Reshaping a minibinder against a Eubacteriales antitoxin domain protein

Target sequence: MDMLEFFLNEYEEEAWNRFASCFEDVNIQINGVPQEIVNVIFNILGDNTGYDWLHKSLHKFDGKSAIELLKTKKGEKALKAFIMRLPN

Starting binder, 90 residues: MSSSKLLYAERFDTLEEAEEEAEEQAREAKEEYGEPVEVSELEFDPEYGVHRQILVFPDPDSEEGDYIEYDIIIRELRNGKYLVKVIKTT

Structure prediction before any mutation:
């Protein structure tokens, strides 16, 4: 199964908005990454680890990174659904 | 393939408040599905930095004997507050 399509189908905007609202804004901006995603990742992982995570090759997405997924709206939605399901 | 949904996400000021909510979420799952066939304690996993509890129930709507899993997660945030999240997997 194409995991991008799987996570895209699992994406719910209201669930993301509820989840993301739990995280305070950080003072860091990453080019190409919506601020709501930076806020989630940096609050969970911290600045250095969060930055590395955004560039990390993700096995679930055939080695694409979060930044690569964010180049499309479908990739952004799939990434958000994936983030909500992380064990951490 | 199984399907997951985020059922709950809320921020709390203290670990005690987060733990109370995690207990309530476990009670609500049991009210919905009865006694779980597997239940863990809410335990800290230092690798991920979260407290996690798993409850597994028989799926009442499955003829194949599939299960429903609840993952109840407490995460400390960088500002010292706590996220509680609940993921249901069917």
């Amino acid at each position: 199964m194409d995991m991008l399509e799987f996570f895209l189908n699992e994406y719910e905007e209201e669930a993301w908005n509820r989840f993301a609202s739990c995280f305070e804004d950080v003072n860091i901006q990453i080019n190409g990454v919506p601020q709501e995603i930076v806020n989630v990742i940096f609050n969970i992982l911290g600045d250095n680890t969060g930055y590395d995570w955004l560039h990390k090759s993700l096995h679930k997405f055939d080695g694409k990174s979060a930044i690569e997924l964010l180049k499309t709206k479908k990739g952004e939605k799939a990434l958000k659904a994936f983030i909500m399901r992380l064990p951490n | 393939m199984s399907s997951s949904k985020l059922l709950y996400a809320e921020r709390f000021d203290t670990l005690e408040e987060a733990e109370e909510e995690a207990e309530e979420q476990a009670r609500e799952a049991k009210e919905e599905y009865g006694e779980p066939v597997e239940v863990s304690e809410l335990e800290f996993d230092p690798e991920y930095g979260v407290h996690r509890q798993i409850l597994v129930f028989p799926d009442p709507d499955s003829e194949e004997g599939d299960y429903i899993e609840y993952d109840i997660i407490i995460r400390e945030l960088r500002n010292g507050k706590y996220l509680v999240k609940v993921i249901k997997t069917t």

The target is an antitoxin Xre/MbcA/ParS-like toxin-binding domain-containing protein from Eubacteriales. Its site combines hydrophobic helical residues (F19, C22, F23, I44, M84), polar and charged ones (E10, E12, R18, E24, N43), and the end of the chain, R85 to N88. The binder meets it with strands 1, 4, 5 and 6 and several loops.

All structures and binding effects described here are computational predictions, not measurements. Mutations are always in the binder, and each candidate is made from and compared with the parent sequence, the best design up to that point.

Candidate 1. With I87V, predicted binding stays about where it was. I87, on strand 6, rests against target R85, whereas the shorter valine only grazes target M84. That packing seems to contribute little, but nothing is gained by changing it, and I87 stays.

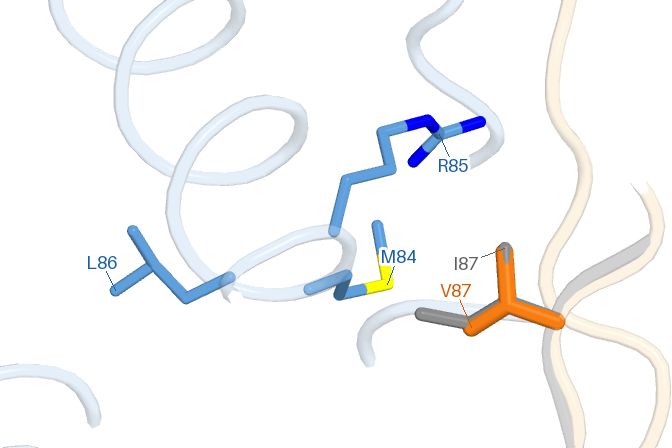
I87V near target M84, R85 and L86, with the old side chain gray, the new one orange and target residues blue. Each close-up shows one of several predicted models, with close polar atoms joined by dashes; the discussion ignores those that don't recur across predictions.

Candidate 2. Carrying A9M/N79D, the binder forms a weaker predicted interaction than the parent sequence. On strand 1, methionine keeps alanine's contact with target F19 and adds packing and a backbone hydrogen bond to target R18, but binder L6 loses target F19. In a loop, N79's hydrogen bond to target E24 gives way to an aspartate close to that same acid. Charge repulsion is a plausible cost, though neither mutation is isolated.

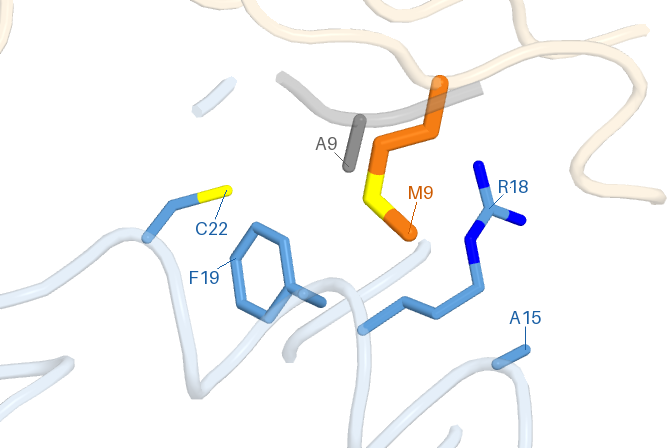
A9M beside target A15, R18, F19 and C22.

Candidate 3. R11W/L83W is expected to give a far weaker binder. In the parent sequence, R11 on strand 1 and L83 on strand 6 both lie against target C22, and R11 hydrogen-bonds to its backbone. The mutant cannot be placed reliably on the target, so crowding by the tryptophans is only a guess.

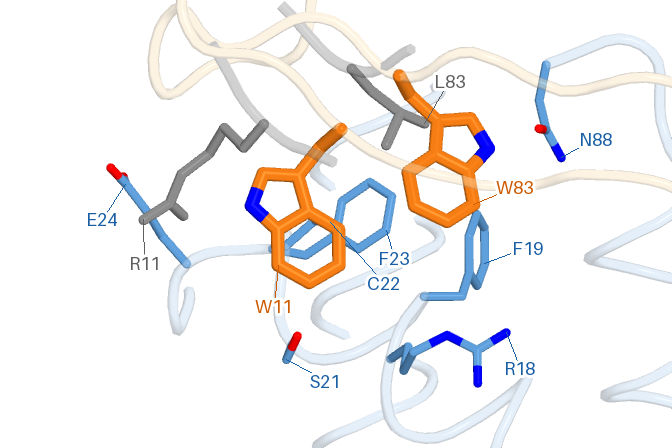
R11W/L83W around target F19, C22, F23 and E24.

Candidate 4. Next is R11V/L77Y, modelled as far looser than the parent sequence. Valine's side chain cannot supply arginine's hydrogen bond to target C22, and tyrosine puts a larger ring where L77, on strand 5, meets target F23. Either could matter, but the complex is too uncertain to show new contacts.

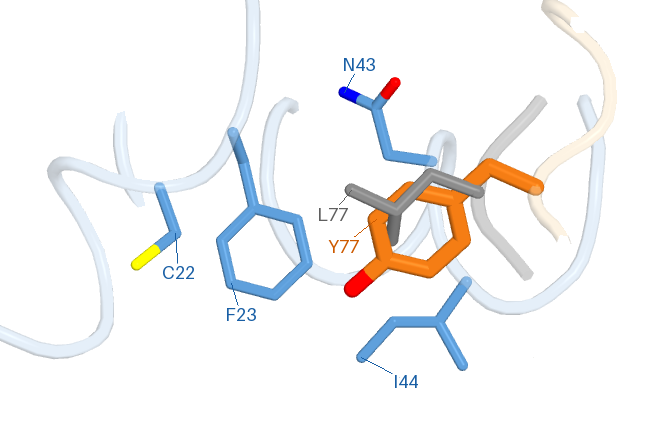
L77Y among target C22, F23, N43 and I44.

Candidate 5. When it comes to D71N/I73T, predicted binding gets better. Both sit on strand 5, where D71 has no lasting target contact and I73 merely brushes target P87. Neither replacement engages the target steadily. Binder L83 gains contact with target F23, which may reflect an indirect adjustment, but the mutated residues' own contacts do not explain the gain. Both mutations are carried forward.

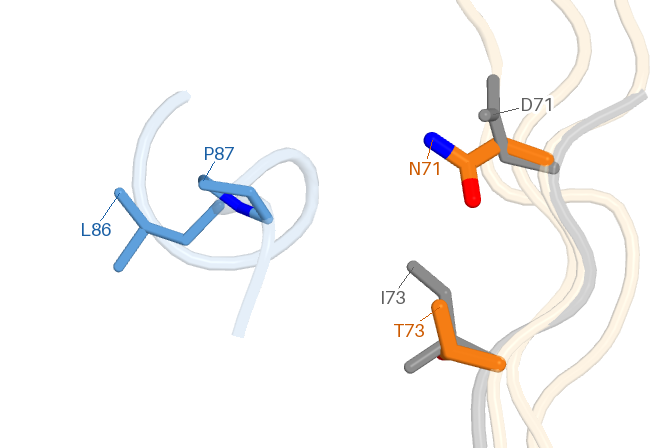
D71N/I73T with target L86 and P87.

Candidate 6. With A9L/R11V, the computed interaction is weaker than that of the parent sequence. Leucine keeps target F19 and adds packing and a backbone hydrogen bond to target R18. As with methionine here, binder L6 loses target F19, suggesting that a long side chain at position 9 competes with it. Valine still touches target C22 but drops the hydrogen bond, another possible cost.

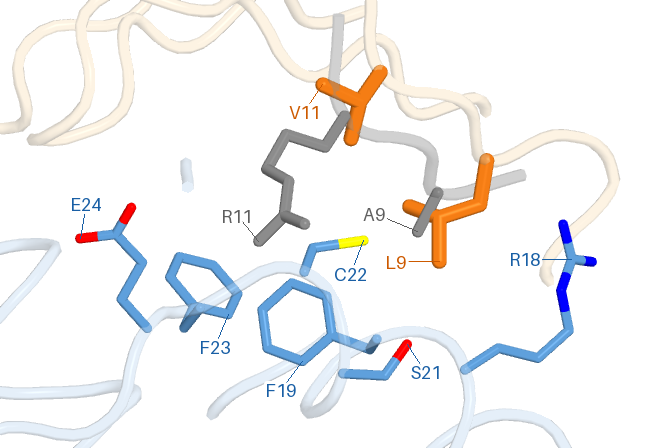
A9L/R11V along target R18, F19, C22 and F23.

Candidate 7. Carrying L7Y/R52Y, the design is predicted to be a much weaker binder. L7 on strand 1 skims target R18, and R52 on strand 4 hydrogen-bonds to the backbone of target P87. Neither tyrosine holds a contact, and binder Y48 and V50 both lose target N88. A looser hold on the target's tail may outweigh the contacts gained at target N43 and I44.

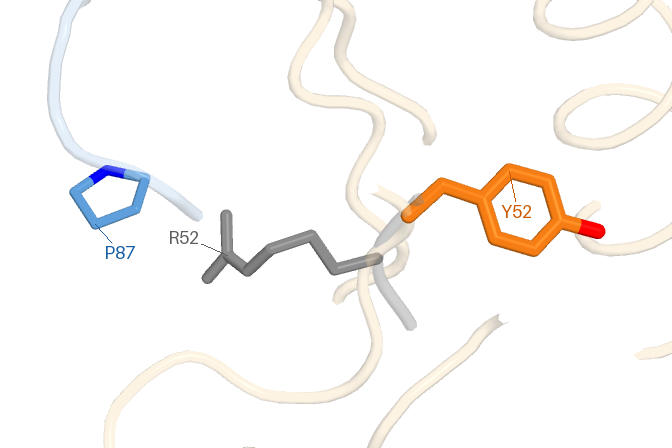
R52Y near target P87.

Candidate 8. R11L/Y48R comes out far looser in the prediction. Leucine stays against target C22 without hydrogen-bonding to it. The loop residue Y48 lies on target P87 and N88, which arginine hardly reaches. Binder R52 also loses its bond to target P87, and N79 its packing with target E24, so the damage may come from both regions.

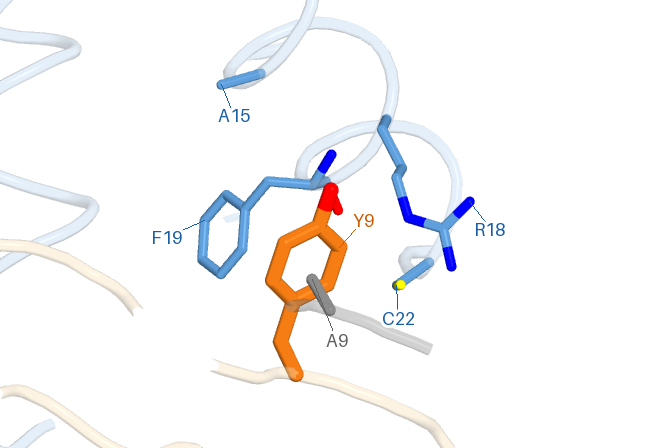
R11L beside target S21, C22, F23 and E24.

Candidate 9 separates out position 48.

Correction of numbering and of the account above: candidate 8 is A9Y/R75S, and R11L/Y48R is candidate 9, so the preceding paragraph describes candidate 9. A9Y/R75S is also predicted to be far looser than the same parent sequence. It puts a bulky ring where alanine meets target F19, and removes the long strand 5 side chain that lies on target I44 and N88 and hydrogen-bonds to the latter's backbone. No dependable arrangement emerges, so the effects cannot be separated.

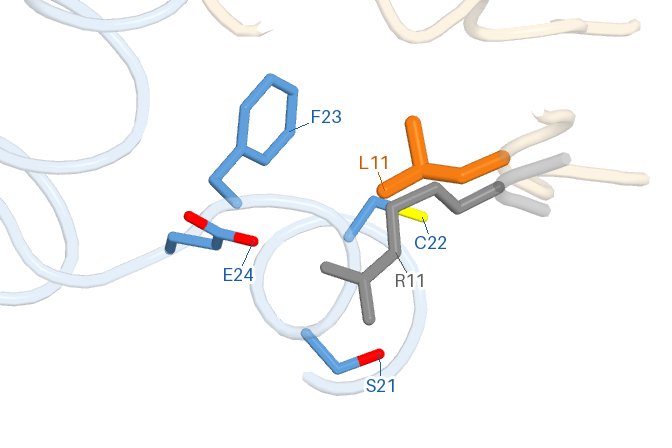
R11L beside target S21, C22, F23 and E24.

Candidate 10. Carrying Y48L, the binder forms a weaker modelled interaction. Leucine keeps target P87 but not N88, and binder R52 loses its hydrogen bond to the backbone of target P87. In this parent sequence, the broad tyrosine ring appears to cover the target's tail better.

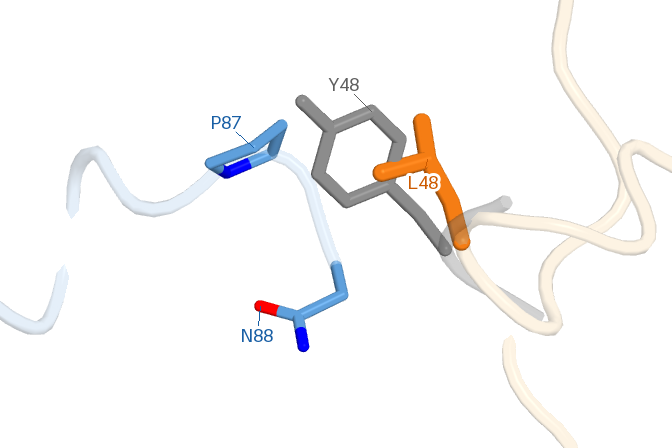
Y48L with target P87 and N88.

Candidate 11. Y8F/A9P is expected to make a stronger binder. Phenylalanine lightly touches target R18, where tyrosine had no stable contact. Proline retains target F19 and adds packing and a backbone hydrogen bond to target R18. Unlike methionine and leucine, it does so without L6 losing target F19, so its compact ring may suit the space, although F8 could share the credit. Both join the parent sequence.

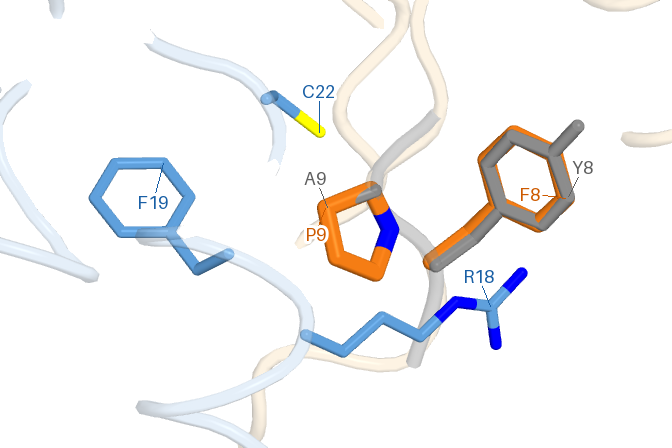
Y8F/A9P beside target R18, F19 and C22.

Candidate 12. Next is F8L/L83I, computed as looser than the parent sequence. Position 8 remains in marginal contact with target R18. Isoleucine keeps leucine's contacts with target C22 and F23 and even adds F19. The contacts do not explain the loss, a reminder that touching more residues need not mean fitting better.

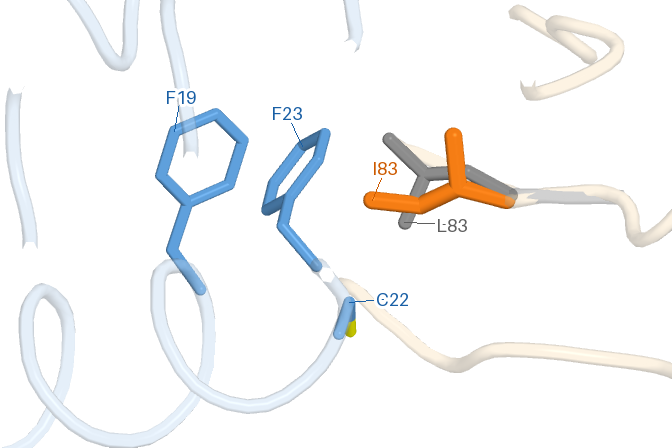
L83I against target F19, C22 and F23.

Candidate 13. With S4Y/R78L, predicted binding gets far worse. On strand 1, tyrosine keeps the backbone hydrogen bond to target R85 but replaces serine's side-chain bond with packing. In the loop, R78's salt bridge to target D47 and packing with N43 give way to a backbone-to-backbone bond with target N43 and contact with G46. Binder V50 and R75 also lose target N88. Neither mutation can be singled out.

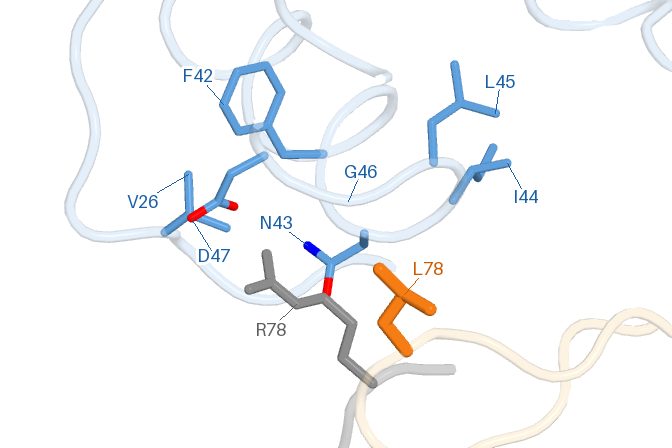
R78L near target N43, G46 and D47.

Candidate 14. Carrying R78V, the binder forms a far stronger predicted interaction. Valine gives up the salt bridge to target D47, stays against target N43 and hydrogen-bonds to it backbone to backbone. Binder S4 gains hydrogen bonds to target E10 and V50 moves from target N88 to P87, while Y48 loses target N88 and R52 its bond to target P87. Valine may seat the loop better, though the backbone bond cannot be the whole reason, since the leucine candidate has it too. R78V is kept.

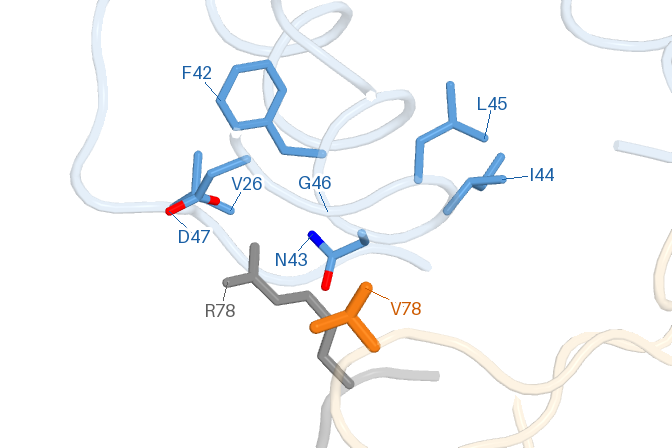
R78V near target F42, N43, G46 and D47.

Candidate 15. S3H/L77V is predicted to give a far weaker binder. S3 on strand 1 only grazes target E10, whereas L77 nestles among target F23, N43 and I44. Shortening the leucine could leave that patch poorly filled, but with no trustworthy mutant complex, histidine cannot be ruled out.

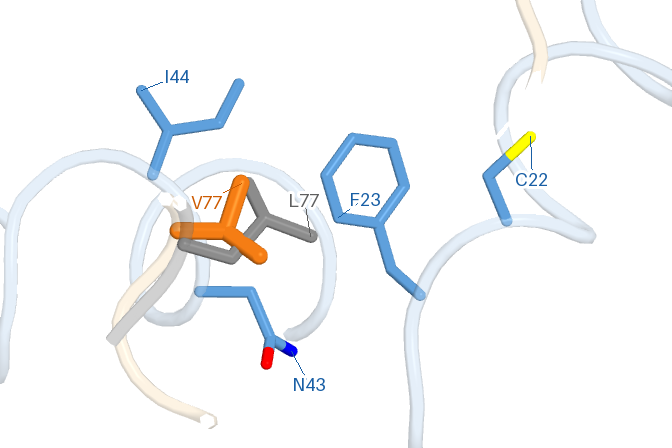
L77V among target C22, F23, N43 and I44.

Candidate 16. Y48L/T89F is modelled as tighter than the parent sequence. Leucine preserves tyrosine's contact with target P87, and position 89 on strand 6 has no steady contact before or after, so the contacts leave the gain unexplained. What Y48L cost in candidate 10 is already absent since R78V, which may be why leucine is now acceptable. Both mutations are carried forward.

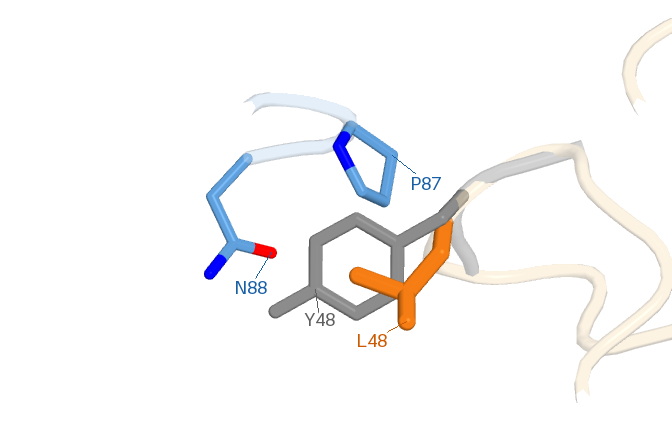
Y48L beside target P87 and N88.

Candidate 17. When it comes to S2L/V78W, predicted binding is essentially unchanged. Either residue at loop position 2 only brushes target F6 and E10. Tryptophan keeps valine's interactions with target N43, spreads onto target L45 and G46, and hydrogen-bonds to the L45 backbone. The added contact brings no net benefit in this pair, and the parent sequence stands.

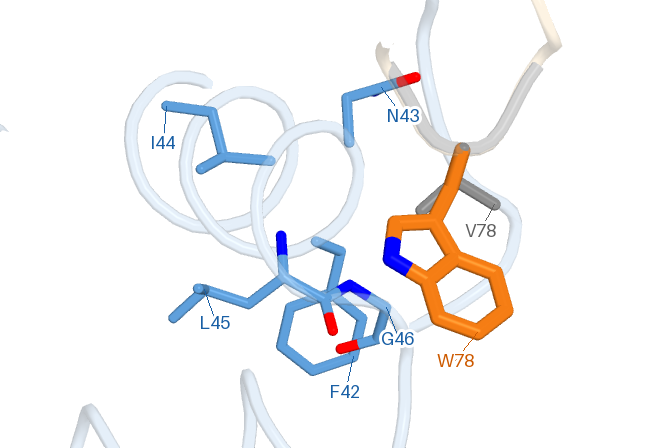
V78W alongside target N43, L45 and G46.

Candidate 18. With R75Q/L83I, the computed interaction is weaker. Glutamine still meets target I44, and isoleucine still meets target C22 and F23. Binder N79 loses its hydrogen bond to target E24, while R52 gains one to target N88. Both candidates containing L83I fall behind, hinting that leucine's shape fits better, though that mutation is never tested alone.

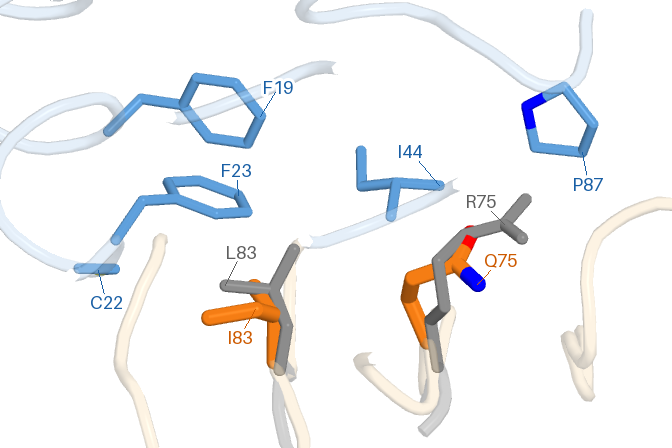
R75Q/L83I with target C22, F23, I44 and P87.

The best design overall is candidate 16, which carries Y8F/A9P/Y48L/D71N/I73T/R78V/T89F. It is predicted to bind far better than the start, and its interface is modelled with confidence.

Final sequence: MSSSKLLFPERFDTLEEAEEEAEEQAREAKEEYGEPVEVSELEFDPELGVHRQILVFPDPDSEEGDYIEYNITIRELVNGKYLVKVIKFT

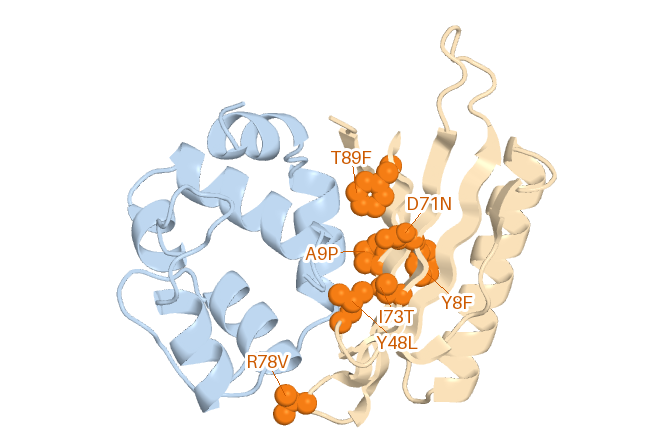
The final complex, with the target pale blue, the binder pale orange and side chains that differ from the start as orange spheres.

The predictions favor a center of modestly sized hydrophobic side chains: binder L6 and P9 against target F19, L83 against target C22 and F23, and L77 across target F23, N43 and I44. Valine at binder position 78, with its backbone bonded to target N43, is the only gain traced to a single mutation. Binder L48 and V50 cover target P87, although the preference at position 48 appears to depend on the rest of the sequence.

Around this center, the favored design keeps polar partners: S4 for target E10 and R85, K5 for target E12, R11 for the backbone of target C22, a neutral N79 for target E24, and K85 for the backbone of target M84 and L86. The predictions argue against long or bulky residues at binder position 9, an acid beside target E24, and replacing binder R11, R75, L77 or L83, though these cautions all come from paired mutations. They also suggest looking beyond direct contacts, since binder positions 71, 73 and 89 change in improved candidates without steadily touching the target.